The target was a calponin-homology (CH) domain-containing protein from Meloidogyne: MSAPRSVASGVGAAVMNKQASKYNEVEGELLLNWIKKVTGENIAINGTRENFVKQLKDGTLLCKFANKIVPNSITKAQAKPNSTFQYMNNLELFLTFISSQGVPREEQFRAVDLVESRDLYSVCMTLNSLGRILERQGKTHPEQVKSSEILNLGTGDQVRLRV

The starting design was an 87-residue minibinder: MSEEEFEELFKRFVSRFTARDLVIAVALEVRELLERKEVTSFGSAFKQLSRVVVKQLRKTGQERKAREVRRKLKEVWREYKRRKRAQ

The two are predicted to dock like this:
């Protein structure tokens, strides 16, 4: 049984849900695969909304990801969080790392977007923005469909197996 | 989570959470406690956790945010009761 919705946040939640409809499962899978490869963690990488939230919600995987990119960038994450507040704390530590990498604030998700599962598109936007910055530095980045392989289908599911 | 662990969390990052986000976090936490069967009633758990969150904000000197969070939590509580009576 789900908890009752908050009256005070009802309108705000509706706006976030509208933006969250842009979430693309192919993009989610590519991003989870990137995180899996960088961290070495054995996670399911399918891009369903359920799995994307499951893997990222508590913030531990994202903090490990940050530490693989820049060693010791996050030293105070809770390794075994067991509450929403601990999840949000870990996510805020990750977002501090994101800011330190030069991702503009307007391209960053908020912790509640992920823990509430209301705006996973913003989570993807943040990770892709990080990927572009790291790519310019000659570091890691998520898999992308090459521009010559972008299909005229007009969707975000342009994963190709050529590479 | 113990009260001491919660207080440490708040001291560290509370400025990054809006009153709205804290209210959402209370509701989500109660839902998770219900799912894990650590509590038996949403209403009882929500009231208890709401009180703890407001108390911790006041203990850290954030009186304005504590008043705002309390007000929003009361609105959520009243809506919850109204919907329960309708069911």
């Amino acid at each position: 049984m789900s908890a009752p919705r908050s009256v005070a946040s009802g309108v705000g939640a509706a706006v976030m849900n509208k933006q969250a409809s842009k979430y693309n499962e192919v993009e989610g899978e590519l991003l989870l695969n990137w995180i899996k490869k960088v961290t070495g963690e054995n996670i399911a990488i399918n891009g369903t909304r359920e799995n994307f939230v499951k893997q990222l919600k508590d913030g531990t995987l994202l903090c490990k990801f940050a530490n693989k990119i820049v060693p010791n960038s996050i030293t105070k994450a809770q390794a075994k969080p067991n509450s929403t507040f601990q999840y949000m704390n870990n996510l805020e530590l990750f977002l501090t790392f994101i800011s330190s990498q030069g991702v503009p604030r307007e391209e960053q998700f908020r912790a509640v977007d992920l823990v509430e599962s209301r705006d996973l598109y913003s989570v993807c936007m943040t990770l892709n923005s990080l990927g572009r910055i790291l790519e310019r530095q000659g570091k890691t980045h998520p898999e992308q469909v090459k521009s010559s392989e972008i299909l005229n289908l007009g969707t975000g599911d342009q994963v190709r197996l050529r590479v | 989570m113990s009260e001491e662990e919660f207080e440490e969390l708040f001291k560290r990052f509370v400025s990054r959470f809006t009153a709205r986000d804290l209210v959402i976090a209370v509701a989500l936490e109660v839902r998770e406690l219900l799912e894990r069967k650590e509590v038996t009633s949403f209403g009882s758990a929500f009231k208890q956790l709401s009180r703890v969150v407001v108390k911790q904000l006041r203990k850290t000197g954030q009186e304005r945010k504590a008043r705002e969070v309390r007000r929003k939590l009361k609105e959520v509580w009243r809506e919850y009761k109204r919907r329960k009576r309708a069911q």

The site centred on a helical stretch of the target from Thr84 to Leu93, together with loop residues Asn82 and Ser83 and a second helical patch around Val112, Val115 and Glu116. The binder met it mainly through helices 1 and 2. All structures and outcomes here were computed predictions of the interface, and none was measured in a laboratory. Each trial applied swaps to the incumbent, the best binder so far, and was compared with it.

Trial 1 combined p.Met1Phe and p.Leu28Phe, and predicted affinity fell. The binder's N-terminal residue lost its contact with target Gln86. In helix 2, Leu28 had rested against target Thr84, Val115 and Glu116, whereas Phe28 kept only Glu116. The pose shifted, and binder Arg20 gained a salt bridge to target Glu116. The rigid ring may have fitted less well than leucine.

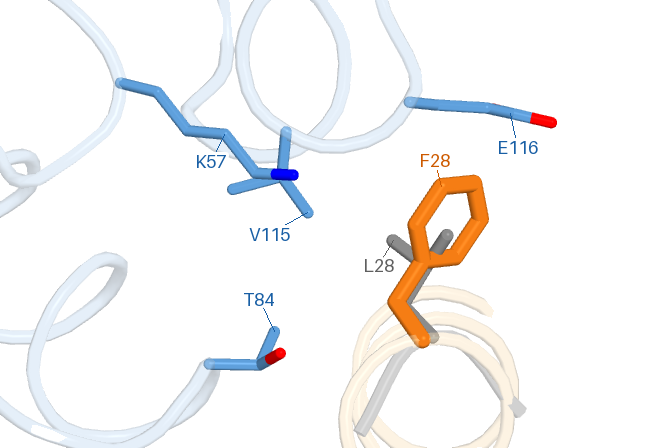
The p.Leu28Phe swap near target Lys57, Thr84, Val115 and Glu116, with the old side chain gray, the new one orange and target residues blue. The close-ups each come from a single predicted structure, whose polar contacts are dashed; a bond that most other predictions lack is treated as absent in the text.

In trial 2, p.Met1Ser was predicted to destabilize the complex greatly. Met1 had touched target Gln86, and the variant could not be placed reliably on the target. That one terminal contact did not explain so large an effect.

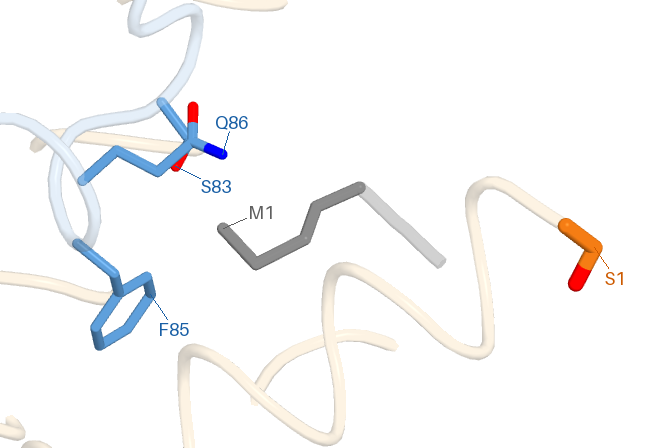
The p.Met1Ser variant overlaid on the incumbent's pose, beside target Ser83, Phe85 and Gln86.

With p.Arg20Lys and p.Phe42Leu in trial 3, predicted affinity was lower. Arg20, in helix 2, had lain near the similarly charged target Arg110, and Phe42, in helix 3, against target Pro4. Neither replacement held a consistent contact, and binder Arg16 came away from target Glu92. Lost packing may have outweighed any relief from repulsion.

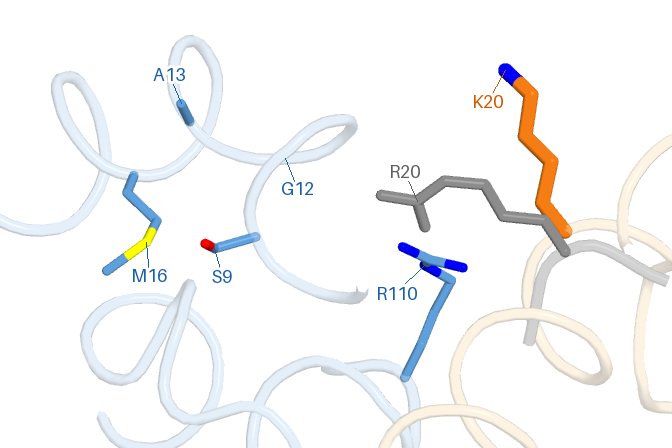
The p.Arg20Lys swap with target Ser9, Gly12, Ala13, Met16 and Arg110.

Trial 4 paired p.Arg31Asn with p.Glu32Leu, both in helix 2, and predicted affinity rose. Arg31 had lacked a regular partner, while Asn31 grazed target Ala3 and Pro4. Leu32 gave up the glutamate's salt bridge to target Lys57 and lightly touched target Asn82, Ser83, Thr84 and Tyr87. Binder Glu29 added packing against target Thr84, although binder Phe10 left target Phe85. Neutral side chains may have settled more easily beside this uncharged patch, but neither swap could be credited alone. The variant became the incumbent.

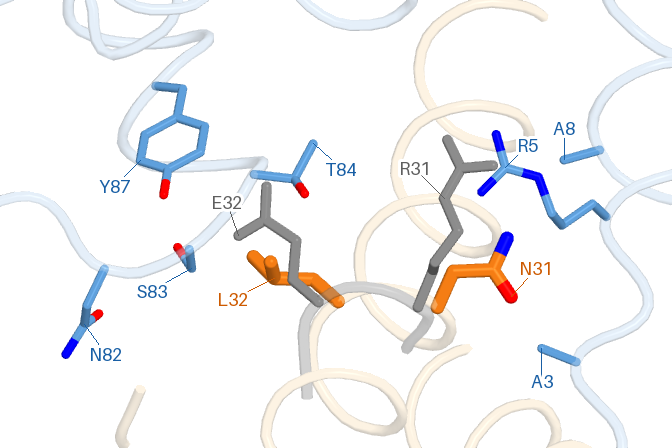
The p.Glu32Leu and p.Arg31Asn swaps among target Ala3, Arg5, Ala8, Asn82, Ser83, Thr84 and Tyr87.

Trial 5 introduced p.Arg12Lys and p.Ile24Met, which lowered predicted affinity. Lys12, in helix 1, kept a positive charge near target Lys76, and Met24, in helix 2, met target Glu116 as isoleucine had. Binder Val76 lost its contact with target Val7, but such small differences left the result largely unexplained.

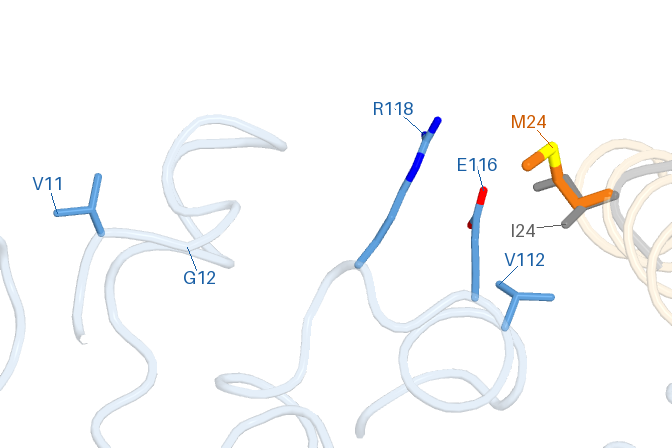
The p.Ile24Met swap with target Val11, Gly12, Val112, Glu116 and Arg118.

For p.Phe13Val with p.Arg20Met in trial 6, predicted affinity was lower. Phe13, in helix 1, had spanned target Asn89, Glu92 and Leu93, but the smaller valine reached only Asn89. Met20 removed a positive charge near target Arg110 and Arg118 and just brushed target Val11, while binder Glu35 formed a salt bridge with target Arg5. Reduced coverage of the target helix was one plausible cost.

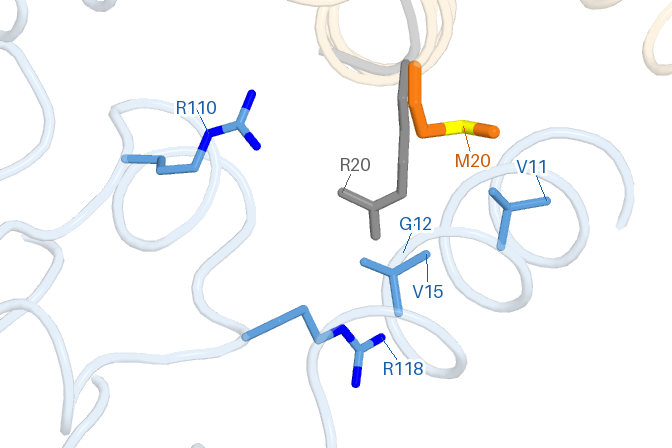
The p.Arg20Met swap with target Val11, Gly12, Val15, Arg110 and Arg118.

In trial 7, p.Phe10Leu was predicted to stabilize the complex. Neither side chain at this helix 1 position held a steady contact with the target. However, binder Phe13 moved from target Asn89, Glu92 and Leu93 onto target Phe85 and Met88, and binder Asn31 settled against target Ala3. The smaller leucine may have acted indirectly, freeing the Phe13 ring to reach more hydrophobic partners. The swap was carried forward.

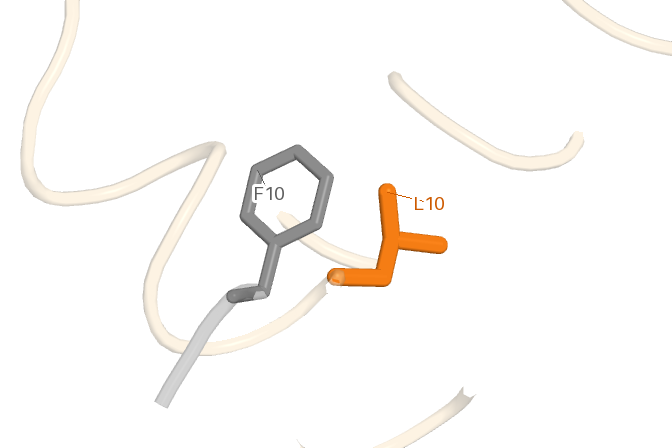
The p.Phe10Leu swap, with no target residue near enough to be drawn.

Trial 8 joined p.Met1Lys to p.Arg12Glu, and predicted affinity was higher. Lys1 lost methionine's contact with target Gln86, and position 12 had no persistent partner before or after. Binder Asn31 and Phe42 left target Ala3, and one hydrogen bond between binder Glu29 and target Thr84 disappeared. These contacts did not explain the gain, though Glu12 might have eased longer-range repulsion from target Lys76. Both swaps entered the incumbent.

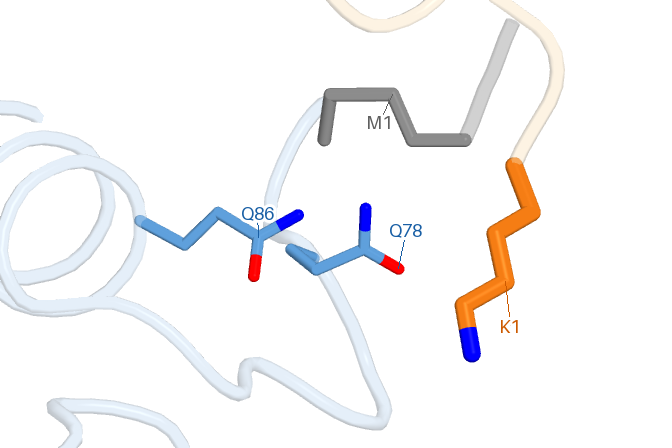
The p.Met1Lys swap beside target Gln78 and Gln86.

With p.Phe13Met and p.Arg16Gln in trial 9, predicted affinity fell sharply. Met13 retained the contacts with target Phe85 and Met88. Arg16, also in helix 1, had hydrogen bonded to target Asn89 and lain against Glu92, whereas the shorter, neutral glutamine only skimmed both. Binder Glu29 regained a hydrogen bond to target Thr84 but left Phe85. Losing arginine's reach and charge beside an acidic residue probably mattered, though the missing aromatic ring could also have contributed.

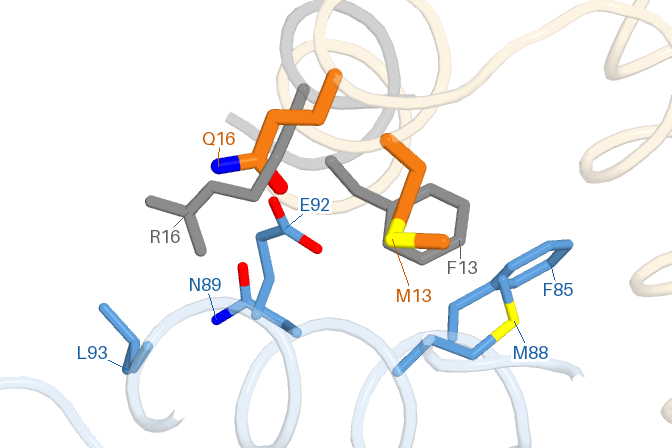
The p.Phe13Met and p.Arg16Gln swaps facing target Phe85, Met88, Asn89, Glu92 and Leu93.

Trial 10 tested p.Arg16Asn with p.Ala25Leu, and predicted affinity was far lower. The variant had no dependable pose, so explanations rested on the incumbent. Asparagine was probably too short to reproduce Arg16's contacts with target Asn89 and Glu92. Ala25, in helix 2, had sat against target Phe85 and Met88, where leucine might have been crowded.

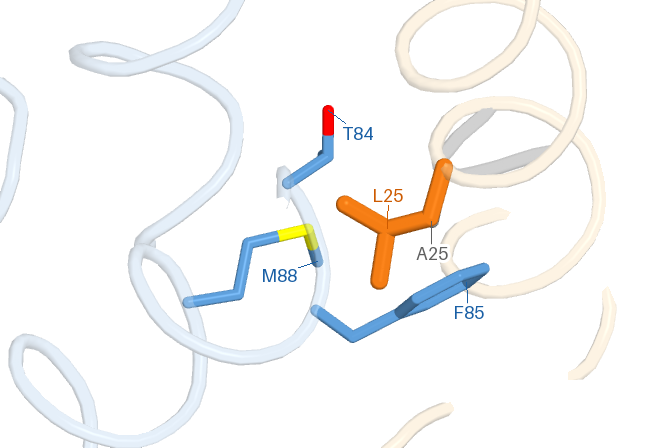
The p.Ala25Leu swap, with the variant overlaid on the incumbent's pose near target Thr84, Phe85 and Met88.

The swaps in trial 11, p.Arg20Trp and p.Asp21Arg, were predicted to destabilize the complex severely. Arg20 had been near target Arg118, and Asp21 had rested on target Val112. No convincing binding arrangement emerged. A bulky indole and a reversed charge at the start of helix 2 could each have been awkward beside the target's arginines.

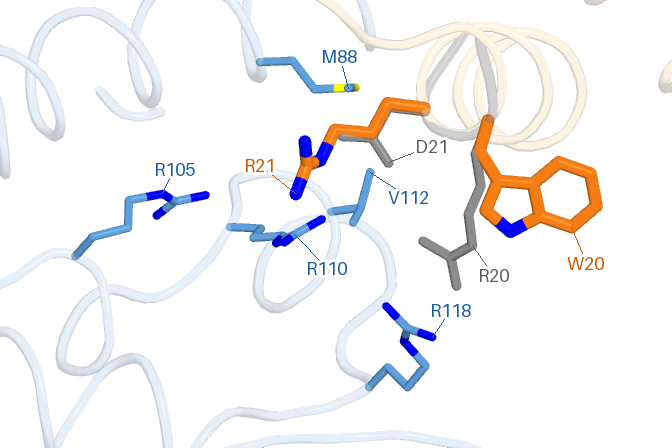
The p.Asp21Arg and p.Arg20Trp variant overlaid on the incumbent's pose, with target Met88, Arg105, Arg110, Val112 and Arg118.

Trial 12 combined p.Phe13Ile and p.Ile24Glu, leaving predicted affinity essentially unchanged. Ile13 kept target Phe85 but exchanged Met88 for Asn89. Glu24 preserved the contact with target Val112 and added salt bridges to target Arg110 and Arg118. The pose shifted: binder Leu9 and Glu12 reached target Asn89 and binder Arg16 reached Leu93, while binder Asp21 and Leu28 left target Val112 and Val115, respectively. Gains and losses may have cancelled, and the incumbent was retained.

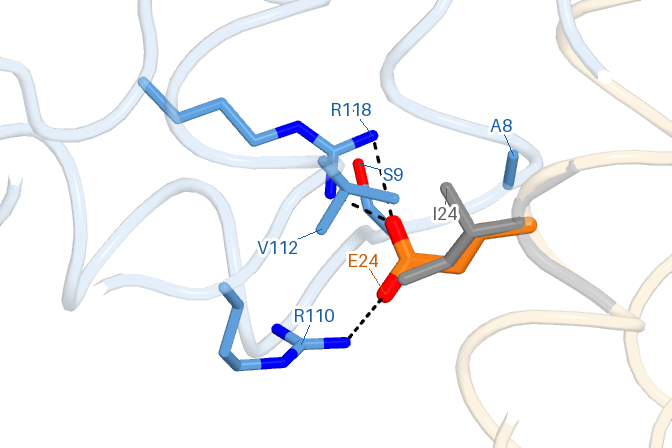
The p.Ile24Glu swap, with the incumbent overlaid on the new pose, near target Ala8, Ser9, Arg110, Val112 and Arg118.

In trial 13, p.Leu9Arg and p.Leu32Lys brought a steep fall in predicted affinity. Leu9, in helix 1, had lain against target Gln86, and Leu32 against target Ser83. The variant's placement was uncertain. Long cationic side chains may have been costly to desolvate against these neutral residues.

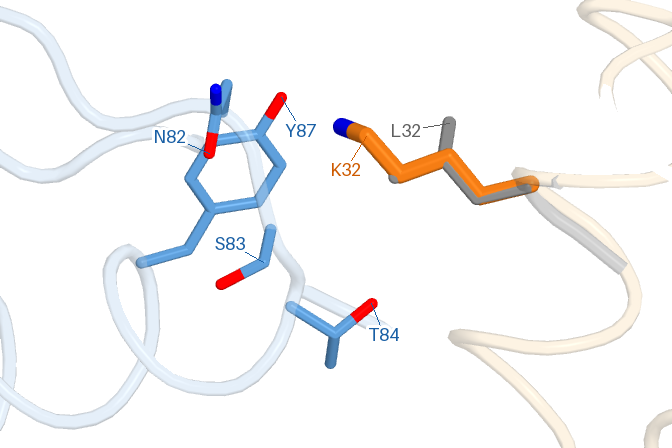
The p.Leu32Lys swap, with the variant overlaid on the incumbent's pose beside target Asn82, Ser83, Thr84 and Tyr87.

Trial 14 made the single swap p.Arg20Phe, and predicted affinity was much lower. Phenylalanine removed the positive charge near target Arg118 but made only glancing contact with target Arg110 and Arg118. Every variant with lysine, methionine or tryptophan here had also fared worse, albeit alongside other swaps. Arginine therefore seemed to supply something that its contacts did not reveal.

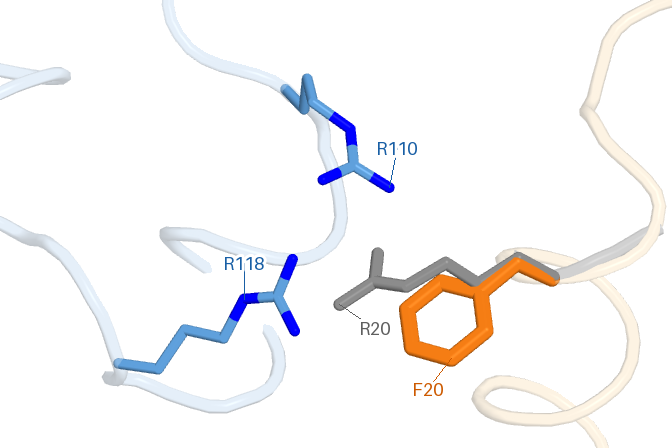
The p.Arg20Phe swap beside target Arg110 and Arg118.

In trial 15, p.Glu29Ile was predicted to destabilize the complex strongly. Glu29, in helix 2, had nestled against target Ser83, Thr84 and Phe85, hydrogen bonding to both the side chain and the backbone of Thr84. The variant could not be positioned with confidence. Isoleucine's side chain cannot accept hydrogen bonds, so the swap probably removed a polar anchor.

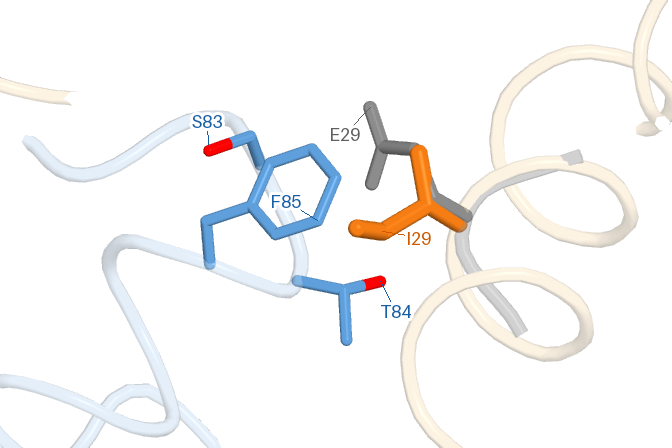
The p.Glu29Ile variant overlaid on the incumbent's pose, with target Ser83, Thr84 and Phe85.

The best design came from trial 8 and carried p.Met1Lys, p.Phe10Leu, p.Arg12Glu, p.Arg31Asn and p.Glu32Leu. Its interface was modelled with confidence, and its predicted affinity was far higher than the starting design's. Its sequence was: KSEEEFEELLKEFVSRFTARDLVIAVALEVNLLLERKEVTSFGSAFKQLSRVVVKQLRKTGQERKAREVRRKLKEVWREYKRRKRAQ

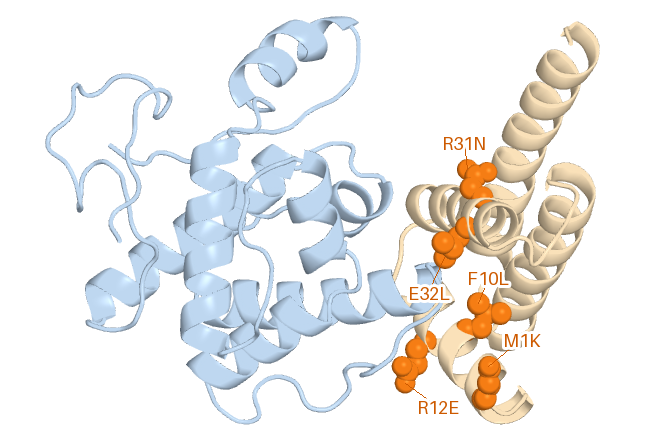
The final complex, with the target pale blue, the binder pale orange and side chains differing from the start as orange spheres.

Overall, the predictions favored hydrophobic cover for target Phe85 and Met88, shared among binder Phe13, Phe17, a small Ala25 and Leu49, with binder Leu28 against target Thr84, Val115 and Glu116. Polar contacts flanked this core: binder Glu29 accepted hydrogen bonds from target Thr84, the long Arg16 reached target Asn89 and Glu92, and binder Arg36 bonded to target Asn82 and Tyr87. The favored designs also had leucine at binder positions 9, 10 and 32, and arginine at 20 despite the like charge nearby. An acid at binder position 24 was tolerated alongside Ile13, without a net gain.

The clearest interface changes to avoid, each tested alone, were a hydrophobic replacement for binder Glu29 and an aromatic one for Arg20. Serine at position 1 was also disfavored, for unclear reasons. Paired swaps argued more tentatively against shortening Arg16, enlarging Ala25 or Leu28, and placing positive charges at binder positions 9, 21 or 32.